Interviewer: What surface does this binder cover on the target, a hemerythrin from Nautiliaceae?

Designer: A largely nonpolar patch formed by two helical stretches and a loop, with charged residues at one edge. The structures and binding outcomes here all come from computation, and none is measured.

Interviewer: The target sequence is: MELNQVAFEPMNEVHNREAEILEKLLQAIEHKEPLEEVYEEFVKDVENHFSFEQELMEKYNFFAKMPHKMEHDKILNELYELRNDLNNYEKMEKYFKEHFIPWLHNHIATMDTVTAGFFNMVGATTN

The starting binder, a 64-residue minibinder, is: SKREELLENVKPYIALFPLIAERIIDYMEDGDGEENEEEIEEYIESMDEILKQIKKLLKMIKKQ

Backbone model:
């Protein structure tokens, strides 16, 4: 899976790692493998991804941090609800292919692009 | 050119407005509406901040 790159490289690293774990999850869904372990690995990755961006947005007082966080919260709540459906491979495949992946591409192309541009402009750094 | 770079930088900011507008509409249609007033106000305030940044960028473009 290829994702658009943004102007702040640490975000690209986090996005690329998430794409790798998502591919692993999609393979497990396609082959109808037990999902519990890989799904929790994916949820943890998404939580870390969102926390990384949100901590920087707070630290540097990004002007659109609130709508960005609200988008993240919506996705996380959907992922938490799906924990009830780990045996429903059709529902899982439909959610990720028809909703999550299109959302991720659009979120990176719009919200993350503005956020990364801001981080680059203010000279944001990570530890 | 610098002018063309600045114009390309404005496009993602403008693209945020449809996203925020869709969320405001969702909150207005979801549940009782009154429970979502704080969320709607927060999105509106974010639109104000984004508009301020667009105005700044357009001013810089005019100076180019």
């Amino acid at each position: 899976m290829e994702l658009n790159q943004v102007a702040f490289e640490p975000m690209n690293e986090v996005h690329n790692r998430e794409a790798e774990i998502l591919e692993k999850l999609l393979q497990a869904i396609e082959h109808k493998e037990p999902l519990e372990e890989v799904y929790e690995e994916f949820v943890k990755d998404v939580e870390n991804h969102f926390s990384f961006e949100q901590e920087l947005m707070e630290k540097y007082n990004f002007f659109a941090k609130m709508p960005h966080k609200m988008e993240h919260d919506k996705i996380l709540n959907e992922l938490y609800e799906l924990r009830n459906d780990l045996n429903n491979y059709e529902k899982m495949e439909k959610y990720f292919k028809e909703h999550f992946i299109p959302w991720l591409h659009n979120h990176i192309a719009t919200m993350d692009t503005v956020t990364a541009g801001f981080f680059n402009m203010v000279g944001a750094t990570t530890n | 050119s610098k002018r063309e770079e600045l114009l390309e930088n404005v496009k993602p900011y403008i693209a945020l407005f449809p996203l925020i507008a869709e969320r405001i509409i969702d909150y207005m249609e979801d549940g009782d509406g009154e429970e979502n007033e704080e969320e709607i106000e927060e999105y509106i305030e974010s639109m104000d901040e984004i508009l301020k940044q667009i105005k700044k960028l357009l001013k810089m473009i005019k100076k180019q």

How do they meet?

Designer: On the binder's first helix, Pro12, Tyr13, Ala15 and Leu16 cover the target's Thr110, Met111, Thr113 and Val114, while Arg23 forms a salt bridge with the target's Glu71. The second helix, including Tyr43, Ser46 and Ile50, runs along the target's Phe63, Ala64, Met66, Pro67 and Met70. This is our working design until a mutant outranks it.

Interviewer: What's the predicted binding outcome of L19D/S46E?

Designer: A reduction. The binder's Leu19 grazes the target's Asn106 and Thr110, and its Ser46 rests against the target's Pro67. The mutant has no reliable placement. Carboxylates are costly to shield from water, which may explain it, but either substitution could be responsible.

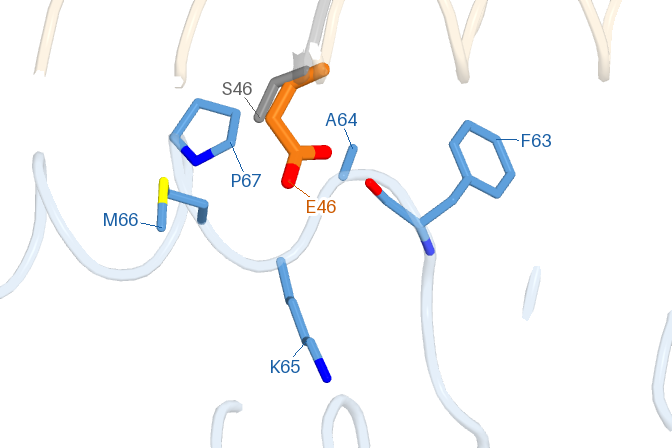
S46E near the target's Phe63, Met66 and Pro67, with the old side chain gray, the new one orange and target residues blue. Throughout, dashed lines are the polar contacts of just the one model drawn; the text counts only contacts that most of the models share.

Interviewer: What is the expected net effect of A15I/Y43N?

Designer: A net loss in binding, again with an uncertain pose. The binder's Ala15 sits against the target's Thr110, and its Tyr43 covers the target's Pro67 and Met70. Isoleucine might crowd the first site, and asparagine lacks the ring's broad surface at the second. I can't separate the effects.

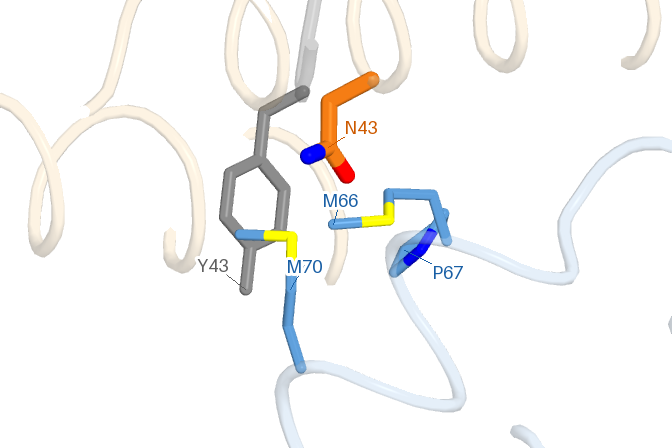
Y43N with the target's Met66, Pro67 and Met70.

Interviewer: Does Y13H retain, exceed or fall short of the working design's predicted binding?

Designer: It exceeds it, and becomes the working design. On the binder's first helix, histidine meets the target's Phe63 and Val114 just as tyrosine does. A smaller ring may fit more comfortably, though the unchanged partners don't explain the gain.

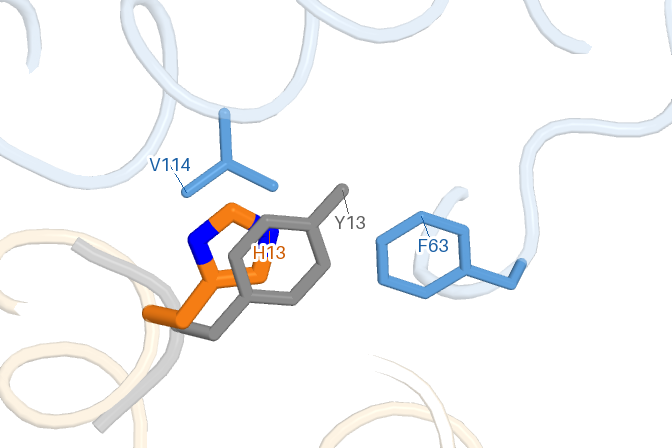
Y13H with the target's Phe63 and Val114.

Interviewer: In your opinion, does F17Y push the modelled affinity up or down?

Designer: Down, sharply, and the mutant can't be placed with confidence. The binder's Phe17 has no consistent contact with the target, so the interface offers no explanation. Perhaps the added hydroxyl disturbs the binder's own packing.

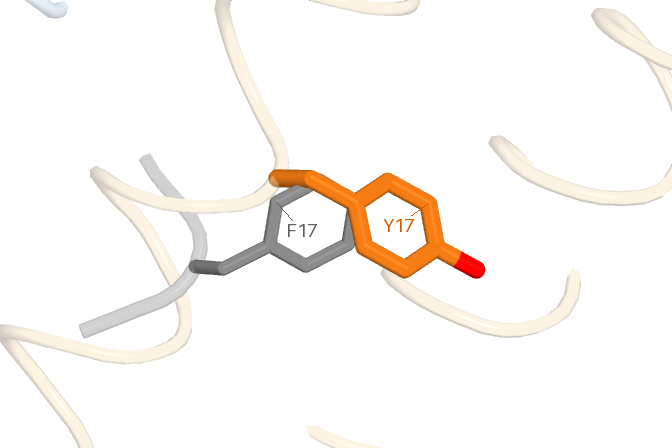
F17Y, with no target residue close enough to be drawn.

Interviewer: What outcome is predicted for E49Y?

Designer: Weaker binding. Glu49, on the binder's second helix, only brushes the target's Phe63, whereas tyrosine settles against it. Pairing aromatic rings sounds attractive, but the fuller contact doesn't pay off, for reasons that aren't evident.

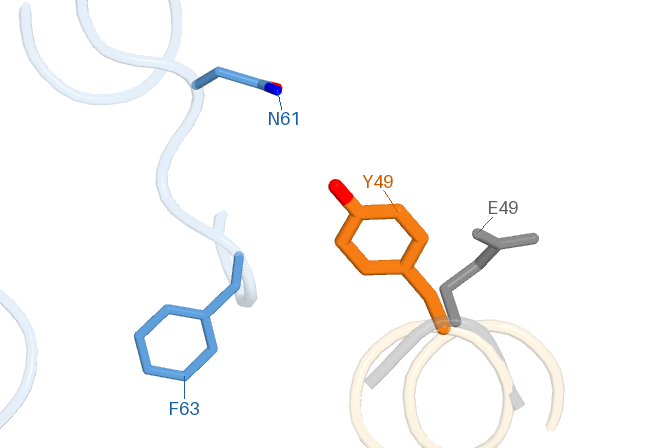
E49Y near the target's Asn61 and Phe63, with the old binder laid onto the new pose.

Interviewer: And the net effect of P12E/E39M?

Designer: A large gain in predicted binding, so both are carried forward. The binder's Pro12 touches the target's Thr113 and Val114, and Glu12 keeps only Thr113. The binder's Glu39 has no dependable partner in the Y13H design, but Met39 lies against the target's Met70. The binder's Tyr43 also picks up the target's Met66.

Methionine offers flexible, nonpolar surface to a methionine-rich patch, and replacing proline restores a backbone amide hydrogen, which can favor a helix. Either or both could account for the gain.

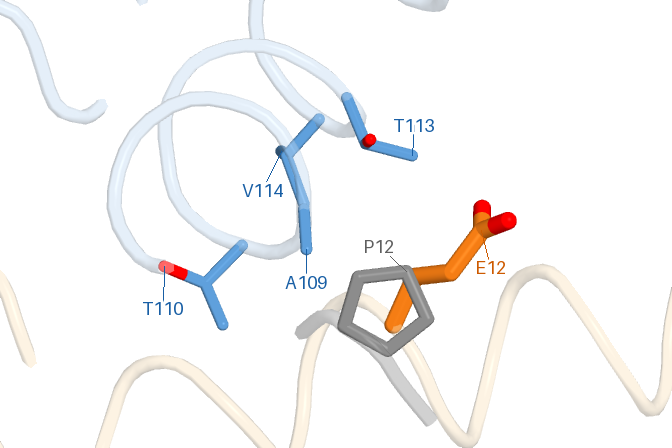
P12E with the target's Ala109, Thr110, Thr113 and Val114.

Interviewer: Does L19F hold on to that predicted binding?

Designer: It falls far short. The binder's Leu19 now lies against the target's Glu71. Phenylalanine keeps that contact and adds the target's Met111, while the binder's Glu42 reaches the target's Met70 and its Tyr43 hydrogen-bonds to Glu71. But the binder's Ile20, Arg23 and Tyr43 lose the target's Pro67, Lys74 and Met66, respectively. The bulky ring seems to gain contacts at its neighbors' expense.

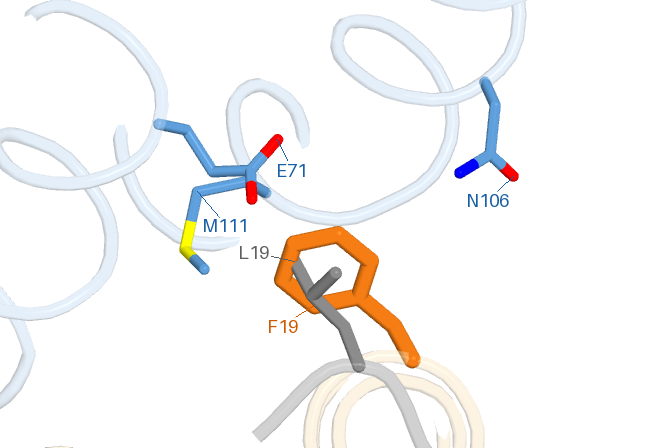
L19F with the target's Glu71, Asn106 and Met111.

Interviewer: Which way would you expect E49R to move affinity?

Designer: Up in the prediction, and it joins the working design. The binder's Glu49 already leans on the target's Phe63 at this stage, and arginine does too. Its positive guanidinium group can interact favorably with an aromatic face, something neither glutamate nor tyrosine supplies. That is an inference, since the partner stays the same.

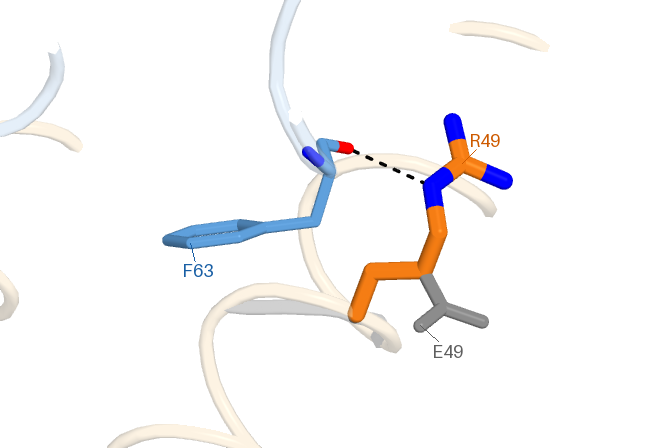
E49R with the target's Phe63.

Interviewer: What's the computed outcome of L19I/E42I?

Designer: A reduction in binding. The binder's residue 19 keeps the target's Glu71 and adds Thr110 and Met111, while residue 42 keeps the target's Met66 and adds Met70. However, the binder's Tyr43 loses Met66. Beta-branched isoleucine may fit these helical sites less well, though I can't single out either one.

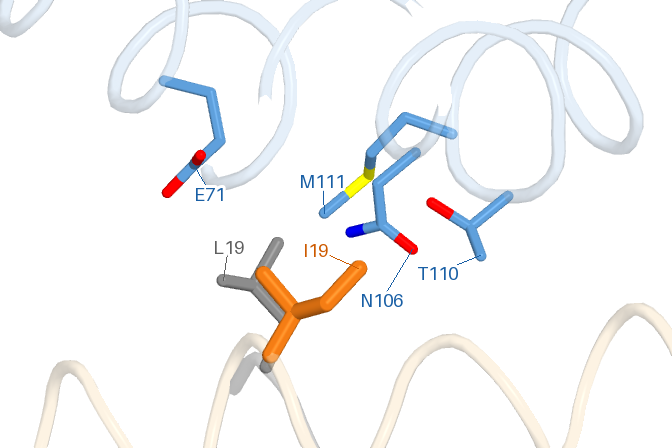
L19I with the target's Glu71, Asn106, Thr110 and Met111.

Interviewer: What net effect does S46A have?

Designer: Essentially none on predicted binding, so the working design keeps Ser46. Both side chains sit against the target's Pro67, which suggests that a small residue is enough and the hydroxyl is dispensable.

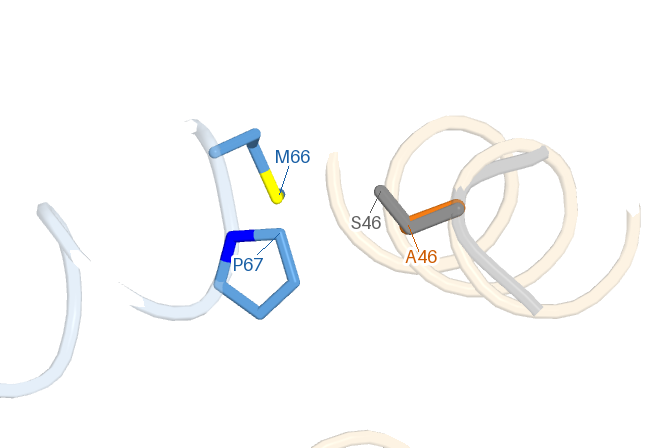
S46A with the target's Met66 and Pro67.

Interviewer: How does Q53G compare with the working design?

Designer: Its predicted binding falls short. The binder's Gln53 lies against the target's Phe63, which glycine hardly reaches, and the pose shifts. The binder's Lys2 and Asn9 gain hydrogen bonds to the backbone of the target's Met121 and Val114, respectively, and its Leu6 meets Met121. Meanwhile, the binder's Leu19 leaves the target's Glu71, and its Glu42 and Tyr43 leave the target's Met66. Glutamine probably helps hold the binder in position, and glycine may also loosen the helix.

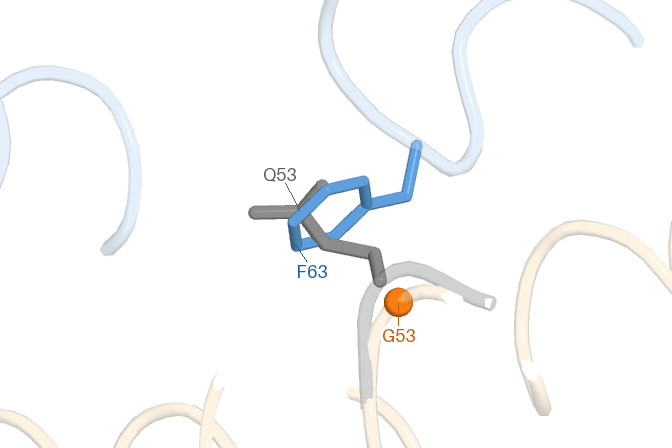
Q53G with the target's Phe63, the old binder laid onto the new pose.

Interviewer: With Arg49 now in the binder, does L19F push affinity up or down?

Designer: Down in the model, though less steeply than before. Phenylalanine again keeps leucine's contact with the target's Glu71 and adds Met111. This time no neighboring contacts are lost, so those losses can't be the whole explanation. The ring itself may suit this site poorly.

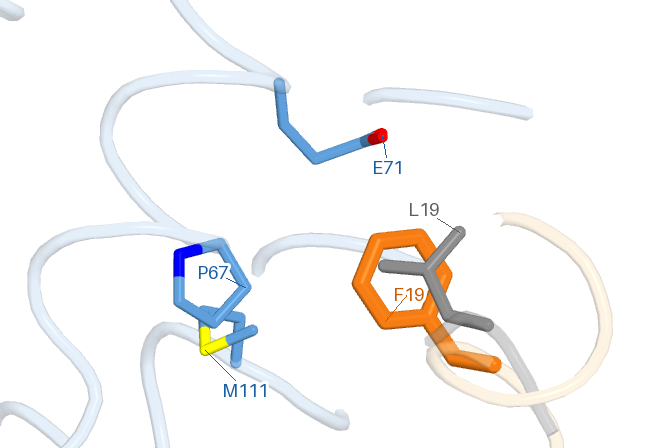
L19F with the target's Pro67, Glu71 and Met111.

Interviewer: What's the outcome of E42D?

Designer: No meaningful shift in predicted binding, and Glu42 stays in the binder. The shorter aspartate has the same charge and still reaches the target's Met66, so exact length seems to matter little.

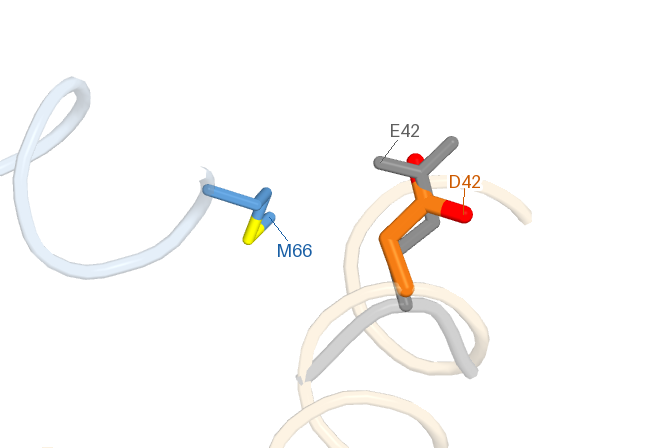
E42D with the target's Met66.

Interviewer: What is the net effect of H13M?

Designer: A predicted loss in binding. The binder's His13 spans the target's Phe63 and Val114, but methionine holds only Phe63. The binder's Arg49 also loses Phe63, its Tyr43 loses the target's Met66, and its Glu42 moves from Met66 to the target's Met70. Since histidine outranks both tyrosine and methionine, a compact ring may be the best fit among them.

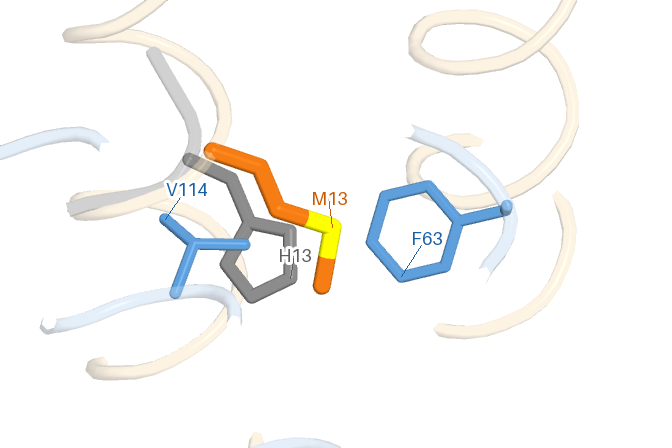
H13M with the target's Phe63 and Val114.

Interviewer: Does L16S/R23E retain, exceed or fall short of the working design's binding?

Designer: It is predicted to fall far short, with no trustworthy pose. The binder's Leu16 nestles among the target's Thr110, Met111 and Val114. Its Arg23 makes the salt bridge to the target's Glu71 and touches Lys74. Serine removes most of that nonpolar bulk, and glutamate would bring like charges together at Glu71. Both are plausible causes.

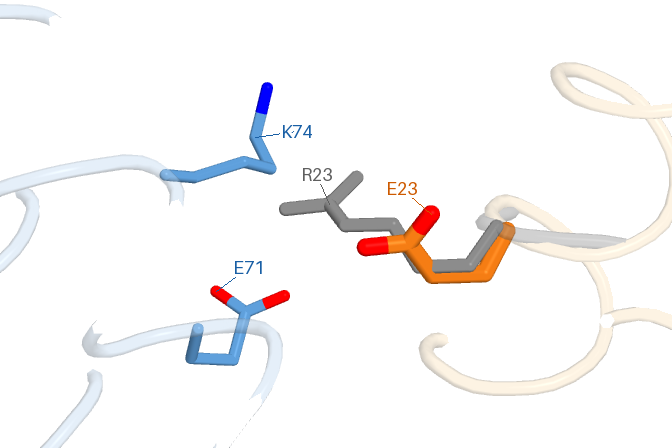
R23E with the target's Glu71 and Lys74, the mutant laid onto the earlier design's pose.

Interviewer: And does L16D send affinity up or down?

Designer: Down, by the prediction. Aspartate still touches the target's Met111 and hydrogen-bonds to its backbone, and the binder's Leu19 also reaches Met111. But leucine's contacts with the target's Thr110 and Val114 disappear. The hydrogen bond apparently can't repay the lost packing and the cost of a charge there.

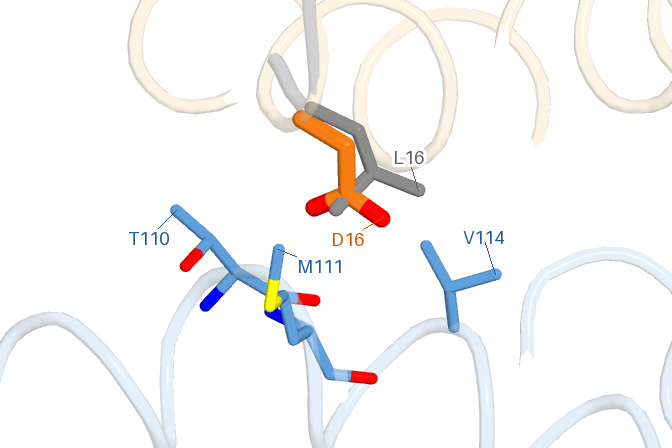
L16D with the target's Thr110, Met111 and Val114.

Interviewer: Which design comes out best overall?

Designer: The one carrying P12E/Y13H/E39M/E49R. Its predicted binding is far better than the starting binder's, and its interface is modelled with confidence.

Its sequence is: SKREELLENVKEHIALFPLIAERIIDYMEDGDGEENEEMIEEYIESMDRILKQIKKLLKMIKKQ

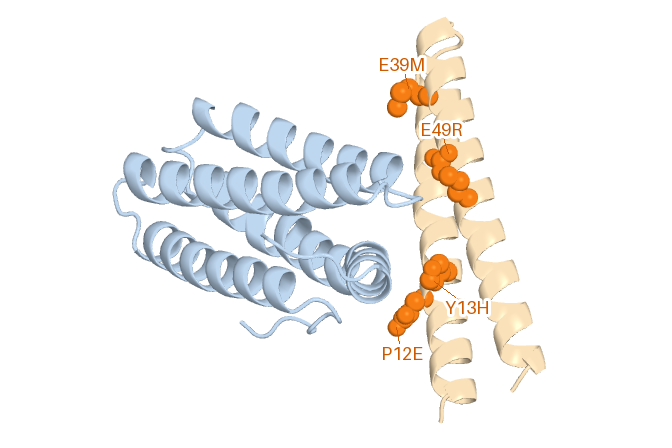
The whole final complex, with the target pale blue, the binder pale orange and the side chains that differ from the start as orange spheres.

Interviewer: So what does this target want from a binder?

Designer: On the binder's first helix, the predictions favor a compact histidine ring at 13 between the target's Phe63 and Val114, nonpolar leucine at 16 against Thr110, Met111 and Val114, and leucine over phenylalanine at 19. The best design also keeps Ile20 on the target's Pro67 and a positive Arg23 facing its Glu71. The binder's Glu12 and Met39 are favored as a pair.

On the second helix, the broad ring of Tyr43 covers the target's Met66, Pro67 and Met70, although it is never changed alone. Either acidic residue serves at 42, and small serine or alanine at 46. Around the target's Phe63, the predictions favor arginine at 49, alongside the binder's Ile50 and Gln53.

They disfavor aspartate at 16, methionine at 13, glycine at 53, and tyrosine at 17 or 49. They also caution against adding contacts for their own sake, since several mutants gain new ones and are still predicted to bind less well.